Student: The target is UPF0102 protein A2392_02100, from the Parcubacteria group.

Target sequence: MPKKQENKKTGDLGEEIAAKYLKNKGFSIVERNYRKKWGEIDVIARLSTEISIEAGKMGKNKQIGDVSYETGERIHFVEVKSVSYETKQMLELAVSHETYRPEERVDDFKLNQIRKAVETWIIEHNWCGEIQIDVIAVRMVPREKYATVKYIPNVIAE

Starting nanobody, numbered sequentially along its chain: EVQLLESGGGEVQPGGSLRLSCAASGFTISSYLMSWYRQAPGKQREWVSEIDSGGRTSYAESVKGRFTISRDNAKNTLYLQMSSLRAEDTAVYYCAKETMGDSGEFLFHWGQGTLVTVKP

Predicted complex (target, then binder):
Amino acid sequence: MPKKQENKKTGDLGEEIAAKYLKNKGFSIVERNYRKKWGEIDVIARLSTEISIEAGKMGKNKQIGDVSYETGERIHFVEVKSVSYETKQMLELAVSHETYRPEERVDDFKLNQIRKAVETWIIEHNWCGEIQIDVIAVRMVPREKYATVKYIPNVIAE
Amino acid sequence: EVQLLESGGGEVQPGGSLRLSCAASGFTISSYLMSWYRQAPGKQREWVSEIDSGGRTSYAESVKGRFTISRDNAKNTLYLQMSSLRAEDTAVYYCAKETMGDSGEFLFHWGQGTLVTVKP
């Protein structure tokens, strides 16, 4: 049975990998490790202003109803979940054979902590745009110096 | 099989220079985004610099103007030229290959690391 385990060293690398993934996808990192007594956010990101301007020219992201630089303007509050495997084969077996993937989910207690931190951030920054809460699952094989990332957007969709 | 082997670390006085190398095998470095990361004892790993397939470079603010990333495609080797070194640059430096997988997932490979120590 594959072993899923997170430790401090794995979690630290996982967050760095997740932040890099977001940058590669065109996001700007607004803040990392936003912490309050009642909750925390691993990564806070938004699409770059340059991408939003070009999207506005194309018109597609403007259908969210914001002004030109506000179209597509959304703050992503990202929870990073890291798991470690002994080999790539074990990672592949876990992904292909198991339907239960806790690293792609946020339980109700953690979700409530995230919501409280998000509300605090919104107030502190006077944010009036859209927000969403995402999960990034980082699956690592430290022995083989390998990792994969899966992005799970909008885990609180209605 | 992807392999990344860092070298060139060592001890240096403040203000000194070092050149780190990352010999790559199993892939062509000019086809991928290549990065340097570092991790000081007891601290989180942090991104330092990158060079993309088109040759565009980027740097962390803490190293901008002092470090230069480059590559030698004929030798399949990535470099980090470090100058004006400071005590806070003391860390294990890691080379990394970054790419998108066939299913759109992000794939990340790193090396064993090489230690840079800036003596006070």

Tutor: All structures and outcomes here are computer predictions, with nothing measured in a lab.

Student: Briefly, what does the nanobody change F106I do to binding?

Tutor: It is predicted to impair it. F106, in the CDR3 loop, lies against the target's I17, Y21 and V149, and its backbone hydrogen-bonds to that of V149. Isoleucine gives no reliable placement on the target, perhaps because a branched side chain cannot cover the surface a flat ring does. The starting design remains the running best.

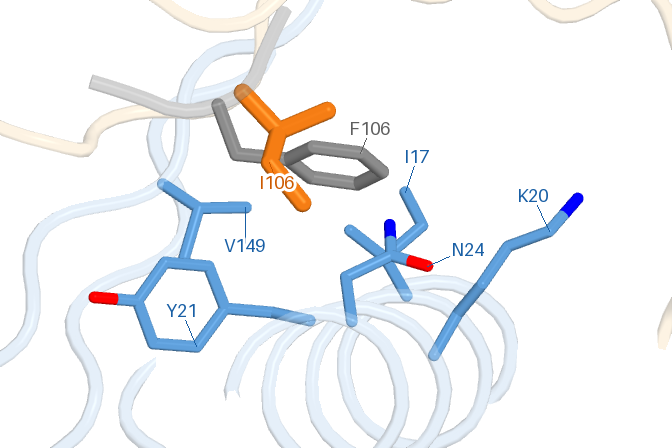
F106I with target I17, K20, Y21, N24 and V149, showing the old side chain in gray, the new in orange and target residues in blue. In every panel, a dashed line is a polar contact in that particular model; the discussion ignores those that don't recur across predictions.

Student: Which label fits E98D: beneficial, detrimental or neutral?

Tutor: Detrimental, by prediction. E98 in CDR3 rests against target K20, forms a salt bridge with it and hydrogen-bonds to target N24. Aspartate keeps the charge, yet the complex becomes uncertain. Being one carbon shorter, it may not reach these partners.

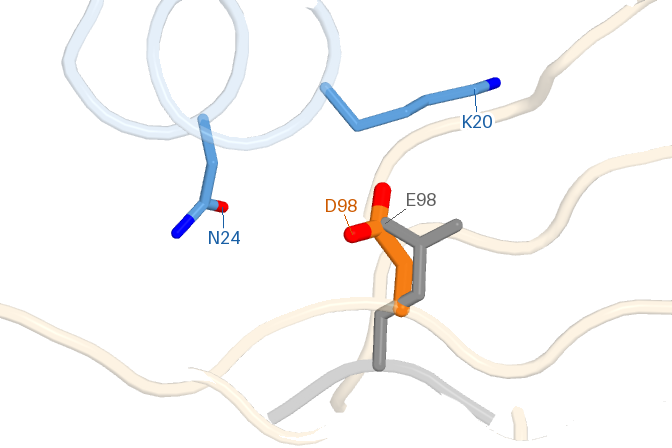
E98D beside target K20 and N24.

Student: Is E98T harmful or helpful?

Tutor: Harmful, the predictions suggest, and no clear binding arrangement emerges. Threonine is short and uncharged, so it cannot make the salt bridge to target K20. Like aspartate, it probably lacks the reach this position needs.

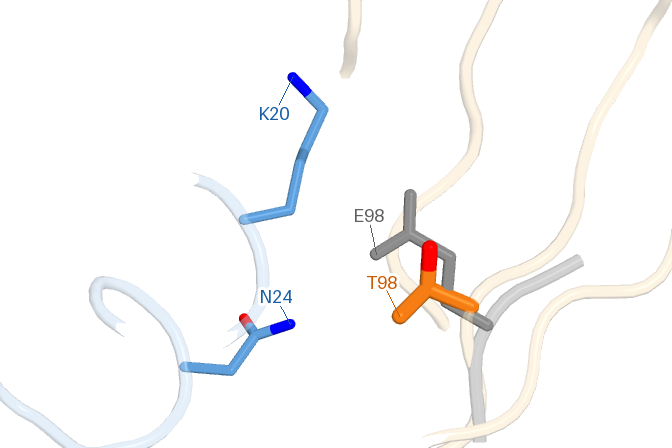
E98T beside target K20 and N24.

Student: In brief, E105F and binding?

Tutor: No real effect is predicted. E105 in CDR3 only grazes target V149. Phenylalanine settles against target T148, while the nanobody's Q112 loses contact with target K145. The ring brings no apparent net benefit and is not kept.

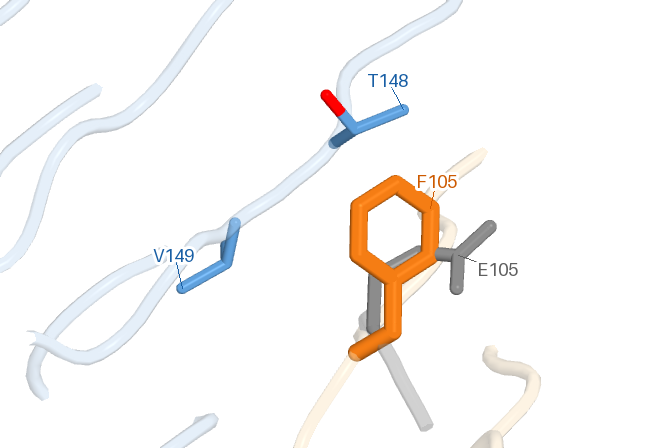
E105F with target T148 and V149.

Student: Choose a label for F106S: beneficial, detrimental or neutral.

Tutor: Detrimental, as modelled, with no dependable docking. Small, polar serine presumably cannot replace the ring's hydrophobic contact with target I17, Y21 and V149.

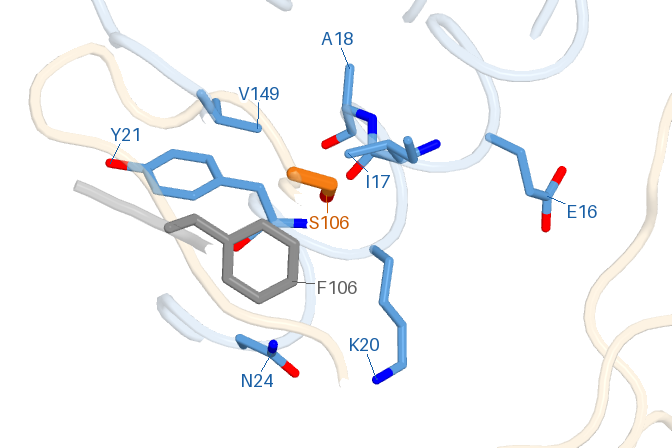
F106S laid onto the earlier design's pose, with target E16, I17, A18, K20, Y21, N24 and V149.

Student: Does F108D harm or help?

Tutor: It is expected to harm binding. F108 in CDR3 nestles against target I17 and A147 and shares a backbone hydrogen bond with A147. The aspartate variant cannot be placed with confidence. Burying a charge against those nonpolar side chains is likely to be costly.

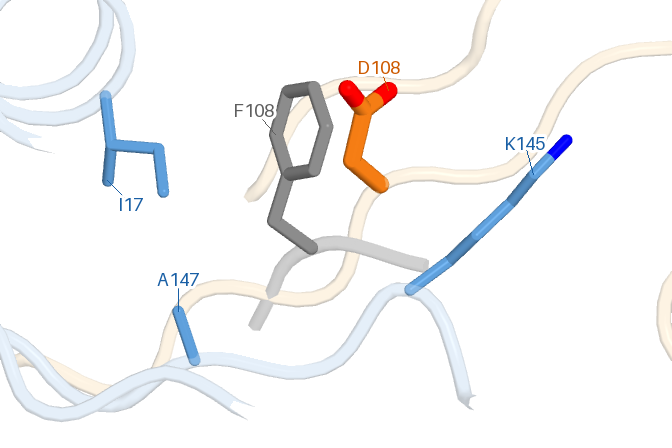
F108D with target I17, K145 and A147.

Student: Briefly, how does F108Y affect binding?

Tutor: It impairs predicted binding and leaves the complex poorly defined. Tyrosine keeps the ring and adds only a hydroxyl, so the space by target I17 and A147 may offer that group neither room nor a hydrogen-bond partner.

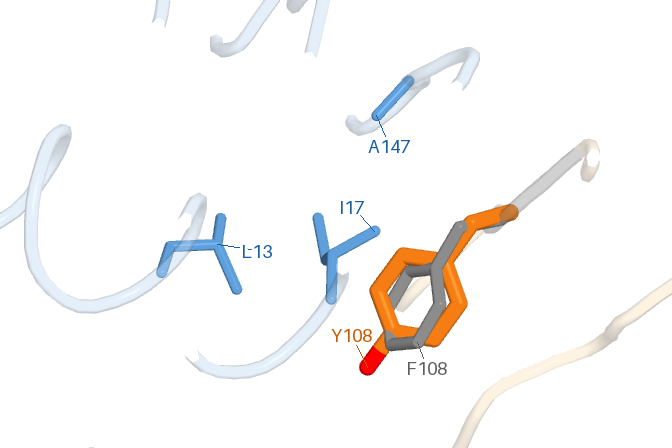
F108Y with target L13, I17 and A147.

Student: Is F108L beneficial, detrimental or neutral?

Tutor: Detrimental in the predictions, again without a trustworthy binding arrangement. Leucine is nonpolar, but smaller than phenylalanine and not flat. Fitting against target I17 and A147 seems to depend on shape as well as hydrophobicity.

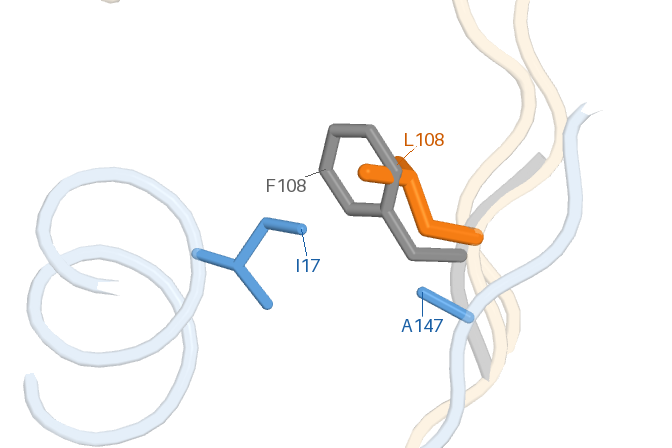
F108L with target I17 and A147.

Student: Is E105S harmful or helpful?

Tutor: Neither, going by the predictions. Serine, like the glutamate it replaces, just brushes target V149. With a large ring and a small polar group both tolerated, this side chain appears to matter little. The running best keeps E105.

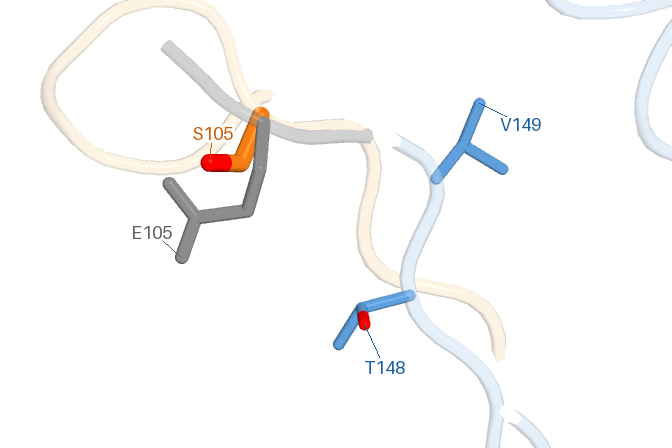
E105S with target T148 and V149.

Student: In short, L33E and binding?

Tutor: Modelled binding weakens. L33 in CDR1 makes only glancing contact with target K20 and N24, yet with glutamate the nanobody's position becomes uncertain. An acid near a lysine might look attractive, and the contacts do not explain the loss.

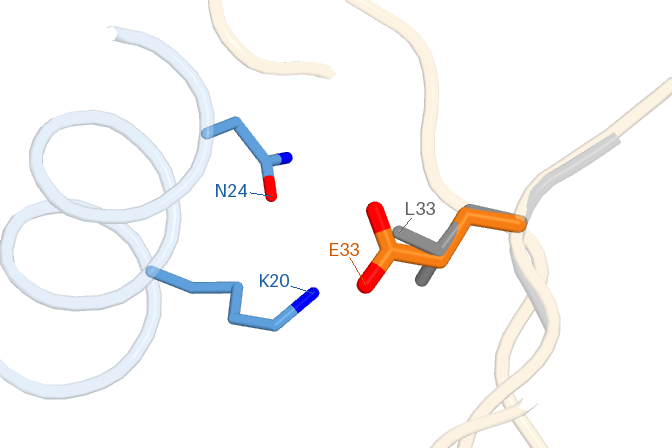
L33E laid onto the earlier design's pose, with target K20 and N24.

Student: Pick one for E50W: beneficial, detrimental or neutral.

Tutor: Detrimental, as computed. E50 in CDR2 forms a salt bridge with target K20, and tryptophan yields no convincing complex. The lost charge, the added bulk or both could be responsible. The running best is still the starting design.

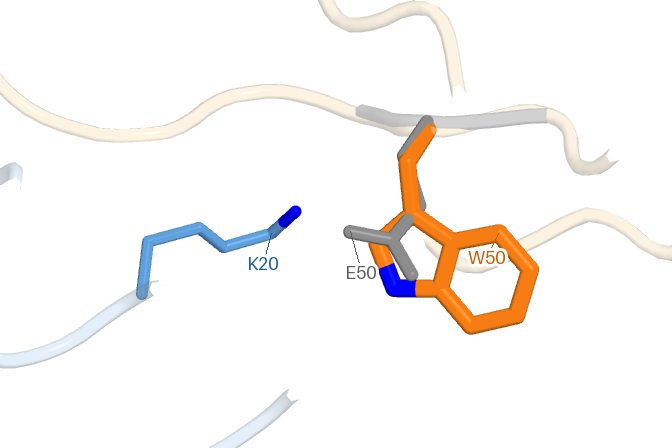
E50W laid onto the earlier design's pose, with target K20.

Student: Is F106Y harmful or helpful?

Tutor: Helpful, the predictions indicate. Tyrosine keeps the contacts with target Y21 and V149, including the backbone hydrogen bond. It gives up target I17 but now lies against target N24 and hydrogen-bonds to it. Nearby, the nanobody's F108 gains contact with target K20 and V149. A ring with a polar tip seems to suit this border between nonpolar and polar surface, and the variant becomes the running best.

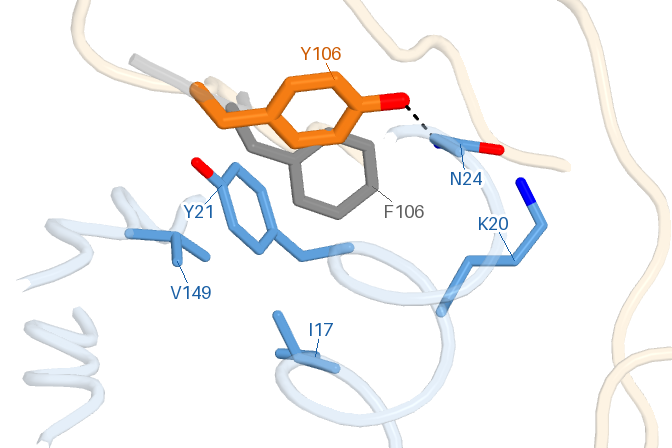
F106Y with target I17, K20, Y21, N24 and V149.

Student: Briefly, what does adding M100E do to binding?

Tutor: It greatly improves predicted binding. M100 in CDR3 merely leans on target K25, whereas glutamate forms a salt bridge with it. The nanobody's W110 also picks up contact with target I17. Pairing the lysine's positive charge is the likely source of the gain. The running best now carries F106Y+M100E.

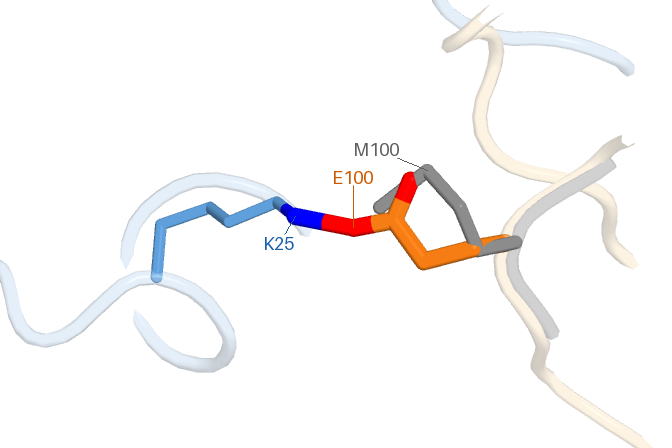
M100E with target K25.

Student: Which label goes to L107V: beneficial, detrimental or neutral?

Tutor: Beneficial, by prediction. In the running best, L107 in CDR3 touches target Y146 and T148, and valine retains only Y146. In the nanobody's framework, Q44 gains contact with target E16 and Q112 loses it with target K145. These contacts do not readily explain the gain. Valine favors an extended backbone, so it may steady the stretch that pairs with the target's strand. L107V joins the running best.

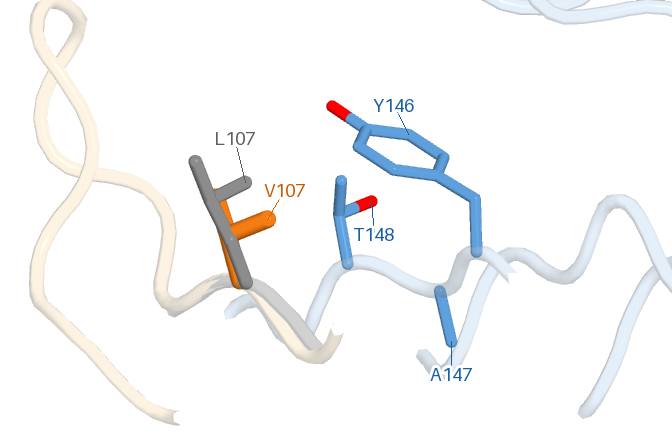
L107V with target Y146, A147 and T148.

Student: Does S35Q harm or help?

Tutor: It harms predicted binding severely and is not kept. S35 in CDR1 scarcely reaches target K20, and with glutamine no reliable complex emerges. The longer side chain may crowd the spot where the nanobody's E50 and E98 meet that lysine.

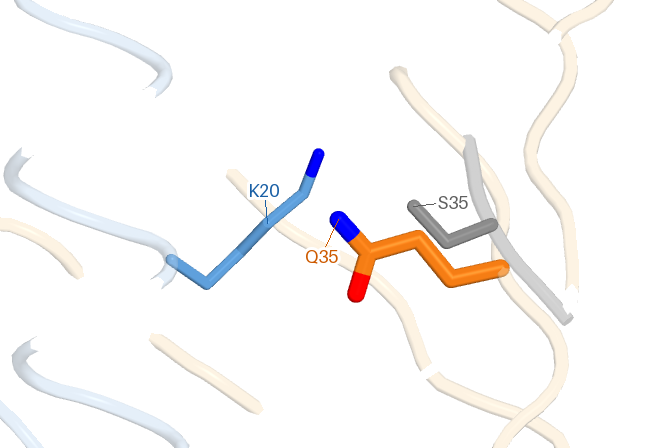
S35Q with target K20.

Student: In brief, F108I and binding?

Tutor: Computed binding is much weaker. At this step F108 contacts target I17, K20 and V149. Isoleucine keeps only I17, along with the backbone hydrogen bond to target A147. The nanobody's E98 also loses its packing against target K20 and its hydrogen bond to target N24. New contacts, including hydrogen bonds from nanobody S35 to target K20 and from nanobody Q44 to the backbone of target K9, do not compensate. The ring probably supports its neighbors as well as filling space, and F108 stays.

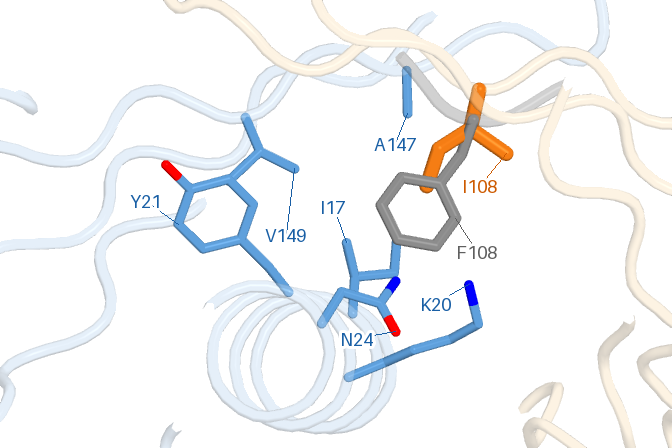
F108I with target I17, K20, Y21, N24, A147 and V149.

Student: Choose a label for Y106T: beneficial, detrimental or neutral.

Tutor: Strongly detrimental, as modelled. Y106 by now lies against target Y21, N24 and K25 and hydrogen-bonds to N24. Threonine retains just Y21 and the backbone bond to target V149. The salt bridge from nanobody E100 to target K25 disappears too, as does the contact of nanobody W110 with target I17. Framework residues make new contacts with target E16 and Y146, but these apparently cannot make up for the missing ring. The running best keeps Y106.

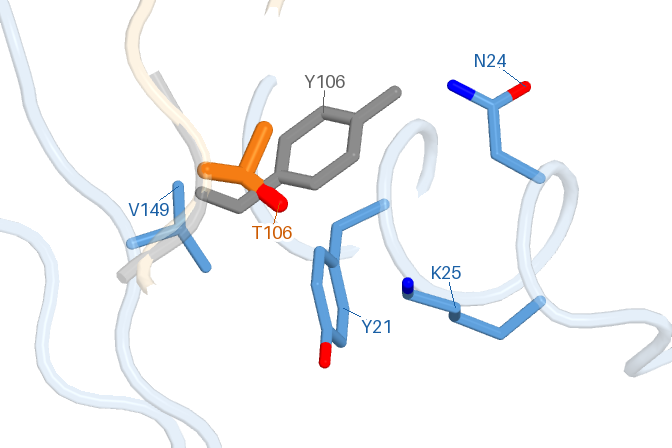
Y106T with target Y21, N24, K25 and V149.

Student: Which design is best overall?

Tutor: The one with F106Y+M100E+L107V, which is predicted to bind far better than the start and has a confidently modelled interface.

Its sequence: EVQLLESGGGEVQPGGSLRLSCAASGFTISSYLMSWYRQAPGKQREWVSEIDSGGRTSYAESVKGRFTISRDNAKNTLYLQMSSLRAEDTAVYYCAKETEGDSGEYVFHWGQGTLVTVKP

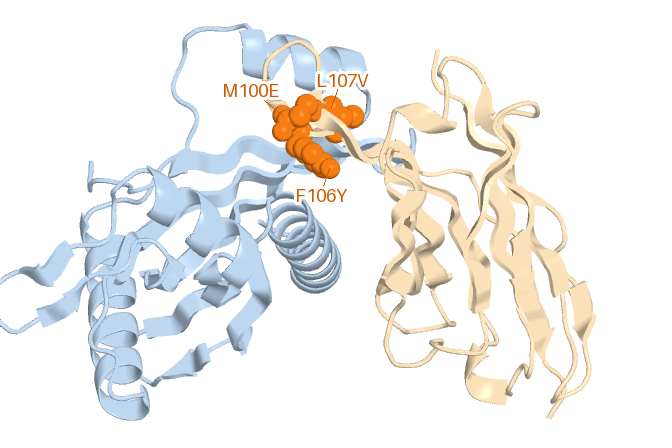
The whole final complex, with the target in pale blue, the nanobody in pale orange and side chains that differ from the start as orange spheres.

Student: What does this target want from a binder?

Tutor: The predictions favor a binder that pairs with the target's strand and rests aromatic rings against the neighboring helix. The nanobody's Y106, F108 and W110 do both, making backbone hydrogen bonds to target V149, A147 and K145, respectively. Of the residues tried, tyrosine does best at 106, where it can bond to target N24, and phenylalanine at 108. Between them, valine outperforms leucine at 107. W110 is untested, as are Q44, R45 and W47, the other framework residues that meet the helix.

They also favor glutamates facing the helix's lysines: nanobody E50 and E98 at target K20, and nanobody E100 at target K25. At 98, charge alone seems insufficient without the length. Binder position 105, by contrast, tolerates quite different side chains.

On the binder, the predictions argue against removing the ring at 106 or 108, adding polarity at 108, shortening E98 or swapping E50 for tryptophan. They also disfavor glutamate at 33 and glutamine at 35, so a side chain that hardly meets the target is not necessarily free to change.